# Mutational analysis of a minibinder against a Nitrososphaerota cupin domain

Target, a cupin type-1 domain-containing protein from Nitrososphaerota: MDFLDNLKKTNILSSPVKKVKKNYFTGPIKIQEISTITRPNEHDMYHVKFLKSSRTKLHYHSGAQLLIVTKGTGSLILYKKKDHTASKFQIKITKTINLKNGDVSYIPAKTLHTHGAVKNEKIFSHIAINFYPNKNNAVKTVWFESDLKSNLFHKIS

Starting design, a 64-residue minibinder: DEDLAEKYEALLDALMDDDDNVDELIKDLGLKLISIKSDDDATEYVFIDKNGEKVVFIIFSDSF

A model of the two together, with the target as the first chain:
């Protein structure tokens, strides 16, 4: 029972802030680390705060993601690729899911999406739970947008 | 071409998942691997396609 003697807790409001070096968001955000303290085997967990109507850029994860809204109003937008070449594609919105305080939304693995605050929302926050795709692999993400210099399938033209 | 797009998506997913079939997918697309570069946040794969054009895939460890 050694691992049970080392169980830890943290508070989503006061957990340590993660420094994000890359530009994955359209504006200012605050990310608090949760799972680095609670240390689960099956997921990463964050408390994410979107400021000044900020949103994620276009992306998908190797594992499933659960969003639990803690404040404000946001949206989850799903996309499909169209007119795809080797390095470029266009996108089409396939679904818009409005998110409000207390809502829970499940995003399946490898689902192309954005999420974040709605227009004119000053603060939108949620818990993110990112499930590992399998026991041996941490969550990986593909980000799209030219300003990330990462352009796996380059920005929409 | 939707068939080409599906093959590129399969390769990207195989790189993301560390699948055993990566080399087969590279060959099927006619790609030549030029470089792999990693830092703490990401791994970058650079290929040249059959037309001499670069194809770049980046897999990130930052997931939010």
């Amino acid at each position: 029972m050694d691992f049970l003697d080392n169980l830890k807790k943290t508070n989503i409001l006061s957990s340590p802030v993660k420094k994000v070096k890359k530009n994955y968001f359209t504006g200012p955000i605050k990310i608090q680390e949760i799972s680095t303290i609670t240390r689960p085997n099956e997921h990463d967990m964050y408390h994410v705060k979107f400021l000044k109507s900020s949103r994620t850029k276009l992306h998908y994860h190797s594992g499933a993601q659960l969003l639990i809204v803690t404040k404000g109003t946001g949206s989850l937008i799903l996309y499909k690729k169209k007119d795809h070449t080797a390095s470029k594609f266009q996108i089409k919105i396939t679904k818009t899911i409005n998110l409000k305080n207390g809502d829970v939304s499940y995003i399946p693995a490898k689902t192309l999406h954005t999420h974040g605050a709605v227009k004119n929302e000053k603060i939108f926050s949620h818990i993110a739970i990112n499930f590992y795709p399998n026991k041996n692999n941490a969550v990986k993400t593909v980000w799209f947008e030219s300003d990330l210099k990462s352009n796996l399938f380059h920005k929409i033209s | 071409d939707e068939d080409l797009a599906e093959k590129y998506e399969a390769l990207l997913d195989a790189l993301m998942d560390d699948d055993d079939n990566v080399d087969e997918l590279i060959k099927d697309l006619g790609l030549k691997l030029i470089s792999i570069k990693s830092d703490d946040d990401a791994t970058e794969y650079v290929f040249i396609d059959k037309n001499g054009e670069k194809v770049v895939f980046i897999i990130f460890s930052d997931s939010f």

The binder's first helix lies along a target surface that includes Y60, K81, H84, V142, L152 and F153. Its third strand forms a backbone hydrogen bond with target T141, and its C-terminal F64 nestles among target K18, V20, Y24, F25, I31 and Y46. All structures and effects on binding come from computation, with none measured experimentally. Each variant is built on and compared with the parent, the best design up to that point.

## The first helix and third strand

The first variant carries L to F at position 12, M to Y at position 16 and F to W at position 57, and its predicted binding is much weaker. In the parent, binder L12 and F57 both touch target L152, while binder M16 lies against target Y60, H61, S62 and K140 to V142. The variant has no reliable modelled placement. All three replacements are bulkier, so crowding is a plausible cause.

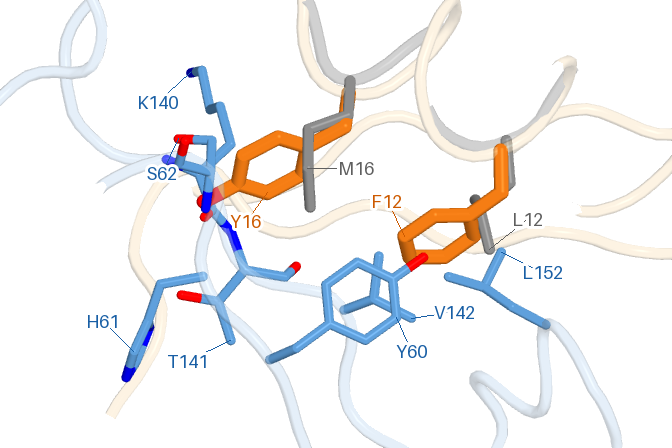
M to Y at position 16 and L to F at position 12, overlaid on the parent's pose near target Y60, V142 and L152, with old side chains gray, new ones orange and target residues blue. These views use one predicted model apiece and draw its polar contacts as dashes; some don't hold up in repeat predictions, and the text doesn't count them.

Combining D to L at position 1, Y to L at position 8 and M to D at position 16 makes predicted binding much weaker. Binder D1 only grazes the target in the parent, whereas binder Y8 rests on target A86 and F153. The model cannot place this variant with confidence. A short, charged aspartate is probably a poor substitute for the well-enclosed methionine, although the smaller residue at position 8 may contribute.

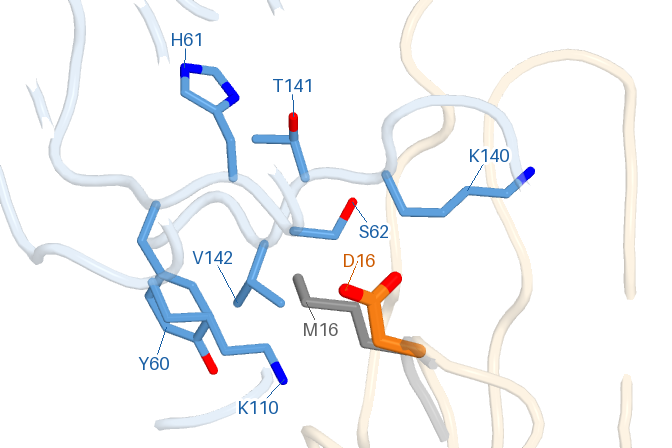
M to D at position 16, overlaid on the parent's pose among target Y60, H61, S62 and V142.

With V to I at position 55, I to Y at position 58 and F to N at position 60, predicted binding is far weaker. Binder N60 keeps the backbone bond to target T141 and adds a hydrogen bond to target Y24, but cannot supply the broad ring surface that F60 presented to Y24 and W143. Binder I55 brushes target S87, and binder Y58 meets target K149. Nearby, binder S61 and D62 lose their hydrogen bonds to target K140 and Y24, suggesting that the strand's end is less well seated.

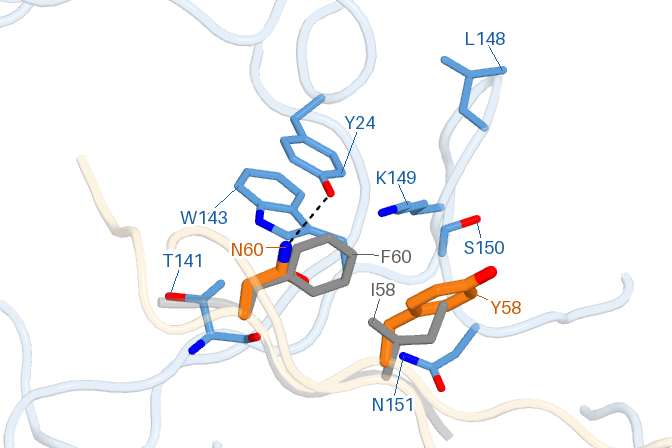
F to N at position 60 and I to Y at position 58, with target Y24, T141, W143 and K149.

The next variant has E to Y at position 9, D to L at position 13 and F to L at position 60. Predicted binding is much weaker, and the binding geometry is uncertain. Tyrosine cannot form the salt bridge from binder E9 to target K81, and leucine cannot make the side-chain hydrogen bond from binder D13 to target Y60. The ring beside target W143 is also gone, leaving several possible causes.

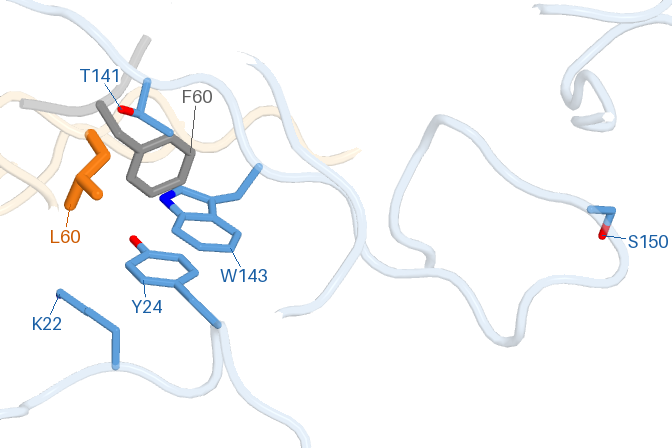
F to L at position 60, with target K22, Y24, T141 and W143.

## The C-terminal segment and helix contacts

F to N at position 60, paired with S to I at position 61, gives far weaker predicted binding. No dependable complex emerges. The pair removes the aromatic contact with target Y24 and W143, along with the serine hydroxyl that bonded to target K140. Position 60 is the common thread with the two preceding variants, which suggests that it needs its ring.

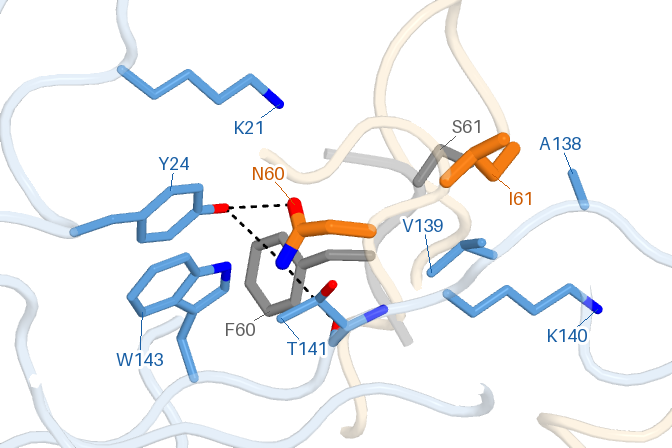
F to N at position 60 and S to I at position 61, near target Y24, K140 and W143.

When E to D at position 9, I to M at position 59 and D to L at position 62 are introduced together, predicted binding becomes much weaker. In the parent, these residues respectively pair with target K81, lean on target K140 and hydrogen-bond to target Y24. The variant's orientation is unresolved. D9 keeps its charge, so the lost carboxylate at position 62 or the loss of a branched side chain at position 59 seems more likely to be responsible.

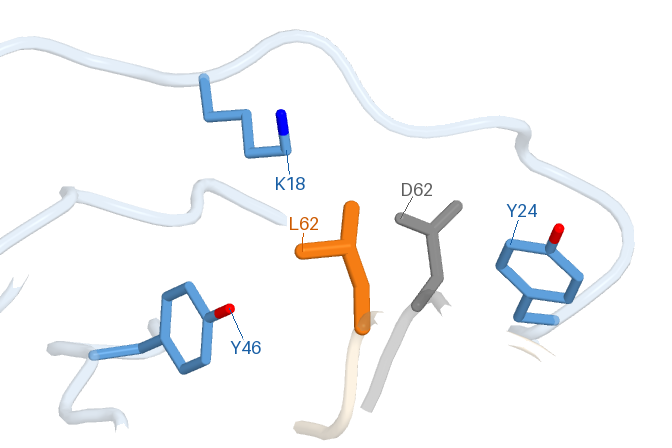
D to L at position 62, with target K18, Y24 and Y46.

A variant with E to K at position 2, A to F at position 5 and F to Y at position 60 has stronger predicted binding and becomes the parent. Binder A5 reached only target H84, whereas F5 spreads across target K81, H84, T85, A86, F89 and F153. Binder K2 adds a contact with target H84. Binder Y60 no longer touches target K22, but preserves the packing against Y24 and W143 and the backbone bond to T141. Filling the space at position 5 is an attractive explanation, though the mutations are not tested separately.

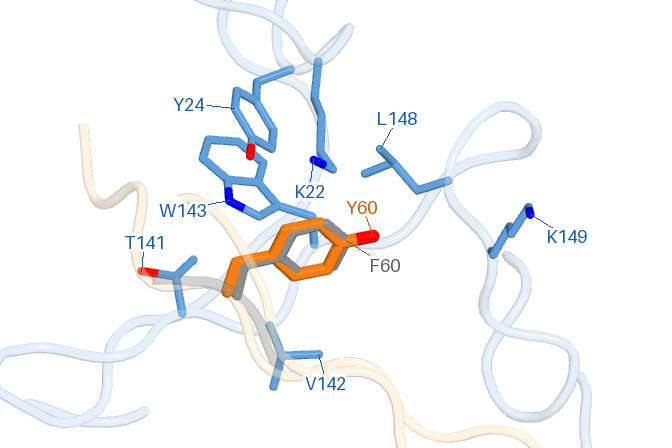
F to Y at position 60, beside target Y24, T141 and W143.

M to G at position 16 with I to L at position 59 leaves predicted binding far weaker, without a trustworthy docked structure. Glycine removes the whole side chain that lay between target Y60 and V142, and it also tends to destabilize helices. Leucine changes the shape of the residue against target K140, which may add to the effect.

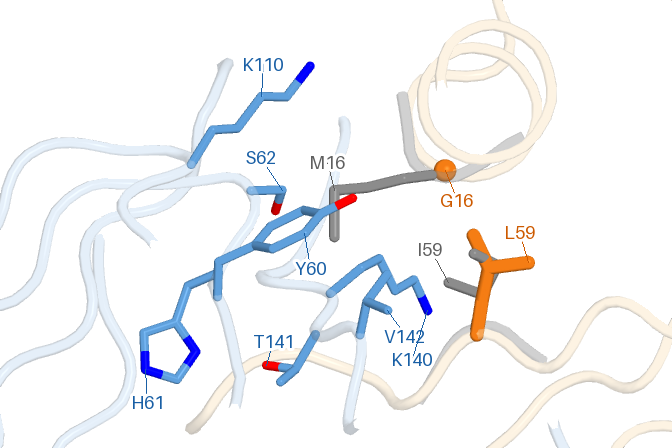
M to G at position 16 and I to L at position 59, overlaid on the parent's pose near target Y60, K140 and V142.

For D to N at position 13 with M to L at position 16, predicted binding is stronger, and both mutations are carried forward. Binder N13 retains the hydrogen bond to target Y60, so this bond does not require a charge. Binder L16 occupies much the same site as methionine, giving up target H61 and reaching K110. Leucine is similarly hydrophobic but less flexible and may settle there more readily, although the neutral amide could equally contribute.

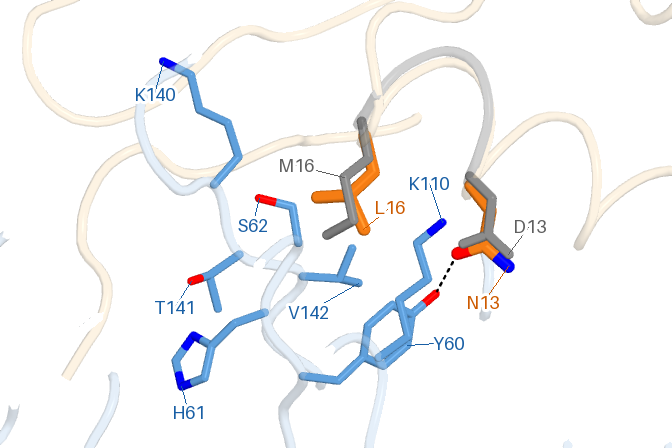
M to L at position 16 and D to N at position 13, with target Y60, K110 and V142.

## Charged contacts and strand residues

Introducing E to R at position 9 and E to D at position 53 results in weaker predicted binding. Binder R9 still touches target L152 but loses the salt bridge to target K81, putting a positive charge where a negative one complemented the lysine. Binder D53 gains a salt bridge to target K155, while binder K54 and V56 stop packing against target I156. The new ion pair apparently does not offset these losses.

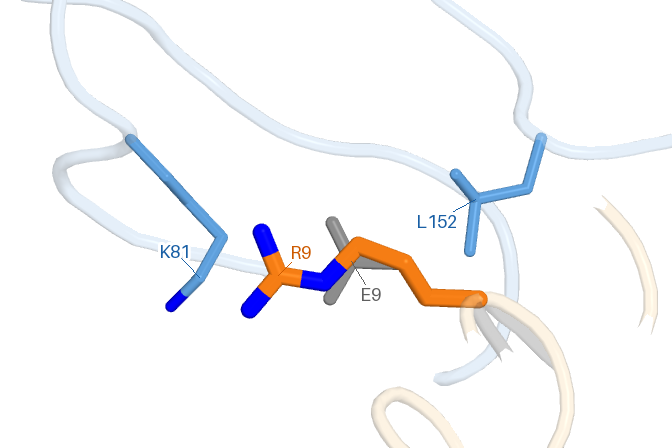
E to R at position 9, with target K81 and L152.

I to A at position 26 and I to D at position 58 leave predicted binding essentially unchanged, so the parent is retained. Neither isoleucine has a persistent contact with the target. Binder A26 also makes none, and binder D58 only skims target H154, consistent with both side chains lying outside the main interface.

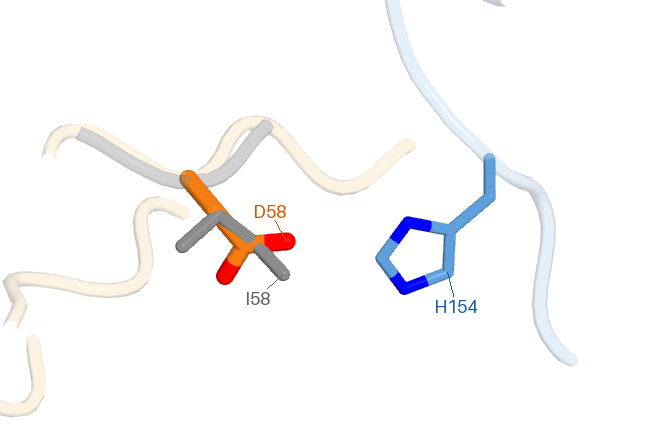
I to D at position 58, with target H154.

With N to A at position 21, I to D at position 58 and I to V at position 59, predicted binding is much weaker. Binder A21, like N21, stays clear of the target, and binder V59 still meets target K140. Binder D58 now hydrogen-bonds to target Y24 and pairs through its backbone with W143, while binder K54 loses its backbone bond to target I156, hinting at a shifted strand. Since D58 was tolerated in the preceding variant, A21, V59 or the combination is implicated, but the contacts do not settle which.

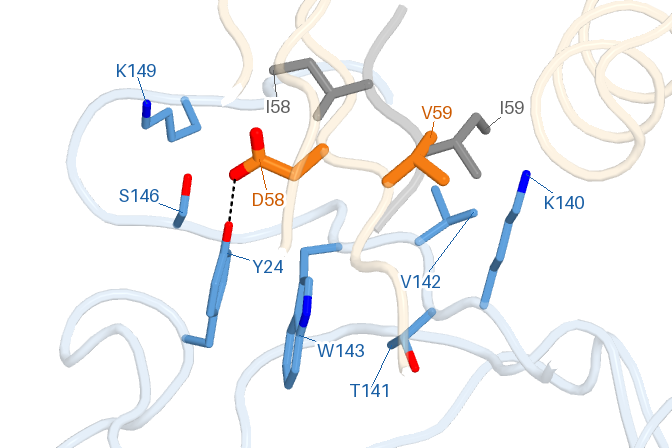
I to V at position 59 and I to D at position 58, near target Y24, K140 and W143.

## Aromatic contacts and the interface rim

The combination of F to A at position 5, Y to F at position 60 and F to Q at position 64 has far weaker predicted binding and no well-defined bound arrangement. The first two mutations restore starting residues, giving up the broad contact around target H84 and F89 but keeping a ring at position 60. Because the starting design docked with both, suspicion falls on binder Q64, a polar side chain in the largely hydrophobic pocket of target V20, Y24, F25, I31 and Y46.

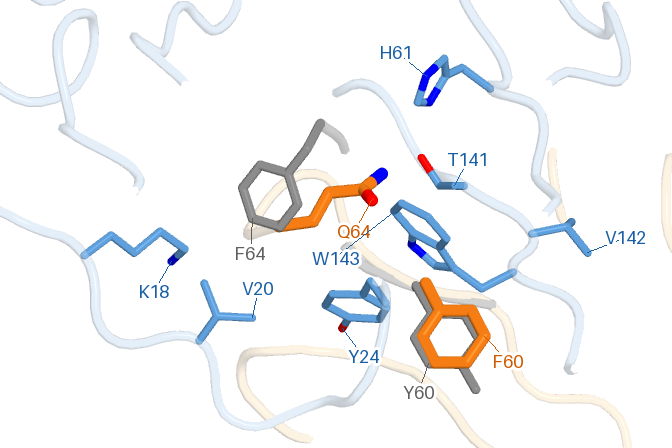
F to Q at position 64 and Y to F at position 60, overlaid on the parent's pose near target V20, Y24 and W143.

Y to R at position 8 together with I to D at position 58 produces little change in predicted binding, and neither is kept. Binder Y8 lay against target A86 and F153, whereas R8 makes only glancing contact with A86 and S87. Binder D58 hardly reaches the target. The tyrosine's packing appears dispensable, although a new salt bridge from binder D39 to target K22 may compensate.

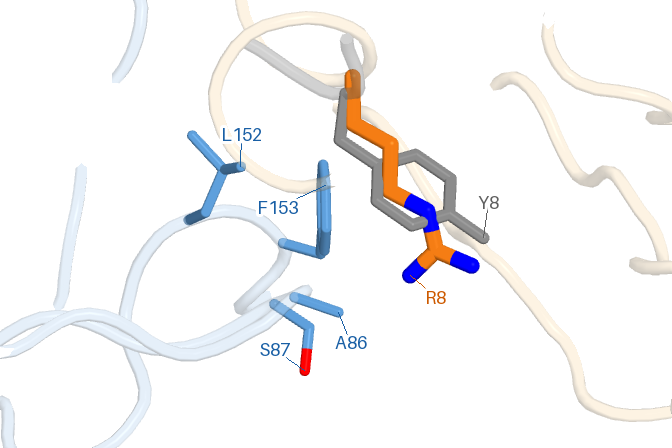
Y to R at position 8, with target A86, S87, L152 and F153.

After S to D at position 38 and S to K at position 61, predicted binding is about the same, and the parent stands. Binder position 38 has no lasting target contact with either residue. Binder K61 loses the serine's hydrogen bond to target K140 and only brushes V139. That bond therefore seems to matter little, which points further to position 60 in the earlier variant that changed positions 60 and 61 together.

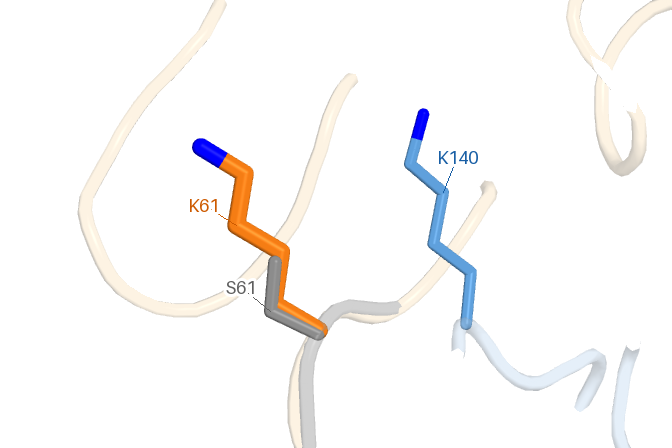
S to K at position 61, with target K140.

A variant with Y to R at position 8 and E to D at position 9 is comparable to the parent in predicted binding and does not replace it. Binder R8 keeps contact with target F153. Binder D9 no longer packs against target L152 but preserves the salt bridge to K81. Set beside the arginine variant at position 9, this suggests that charge matters more than length there.

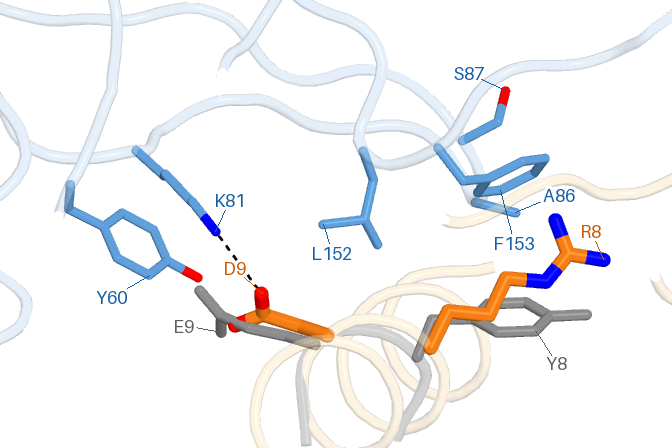
Y to R at position 8 and E to D at position 9, near target K81, L152 and F153.

L to S at position 12, L to F at position 16 and D to F at position 41 together make predicted binding much weaker. Binder S12 loses leucine's hydrophobic packing against target V142 and L152. Binder F16 keeps the contacts of L16 and adds target H61, while binder F41 meets target K21 instead of K22. Binder N13 and S61 lose their hydrogen bonds, and binder F5 leaves target K81. A gap at position 12 next to extra bulk at position 16 may unseat the helix.

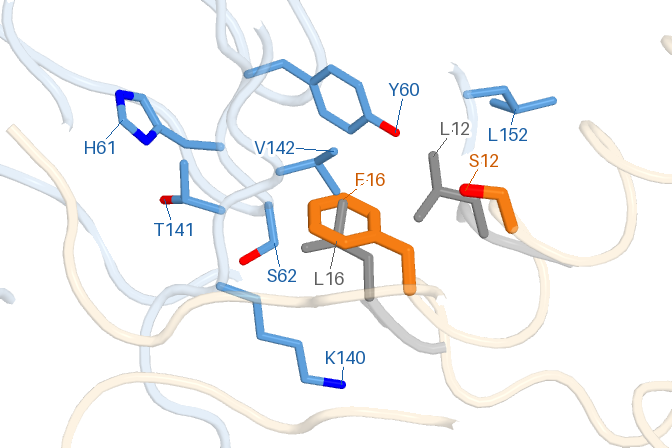
L to F at position 16 and L to S at position 12, with target Y60, H61, V142 and L152.

With Y to R at position 8 and V to S at position 56, predicted binding is effectively level with the parent's, and the mutations are not adopted. Binder R8 again rests on target F153. Binder S56 loses valine's backbone bond to target H154 and its packing against I156, while binder D39 gains the salt bridge to target K22. This end of the strand appears to tolerate looser contact.

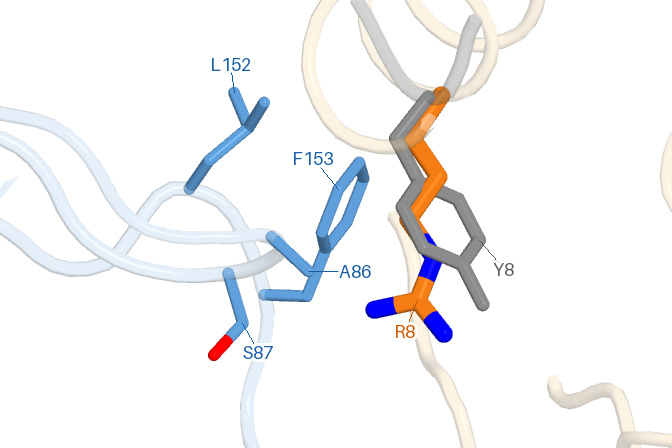
Y to R at position 8, near target A86 and F153.

## The complete interface

The best design carries E to K at position 2, A to F at position 5, D to N at position 13, M to L at position 16 and F to Y at position 60. Its interface is confidently modelled, and its predicted binding is much stronger than that of the starting design.

Final sequence: DKDLFEKYEALLNALLDDDDNVDELIKDLGLKLISIKSDDDATEYVFIDKNGEKVVFIIYSDSF

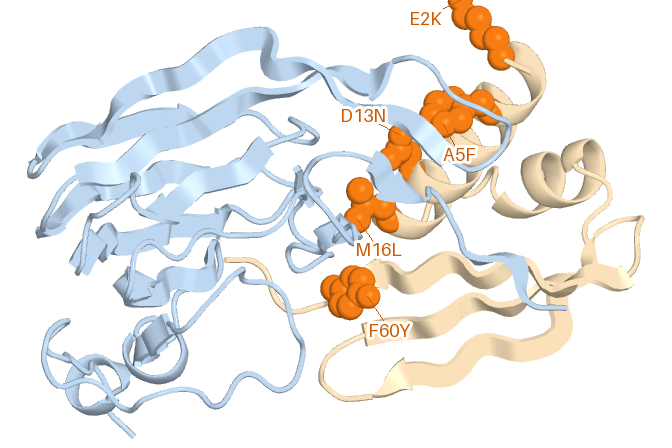
The final complex, with the target pale blue, the binder pale orange and side chains that differ from the start shown as orange spheres.

Because mutations were made in groups, preferences at single positions are inferences. Along the binder's first helix, the predictions favor a large aromatic at position 5 against target H84 and F89, and an acidic residue at position 9 facing target K81. They also favor leucine at position 12 against target V142 and L152, a hydrogen-bonding partner for target Y60 at position 13, and a medium-sized hydrophobic residue such as leucine at position 16.

Toward the binder's C-terminus, they favor isoleucine at position 59 and a ring at position 60, beside target Y24 and W143, with its backbone paired to T141. Aspartate at position 62 and phenylalanine in the hydrophobic pocket at position 64 are best retained. Binder positions 8, 26, 38, 56, 58 and 61 accept at least some substitutions with little predicted effect.

The predictions argue against a positive charge at position 9, a small polar or aromatic residue at position 12, and glycine, aspartate or a ring at position 16. They also disfavor removing the aromatic side chain at position 60 or 64.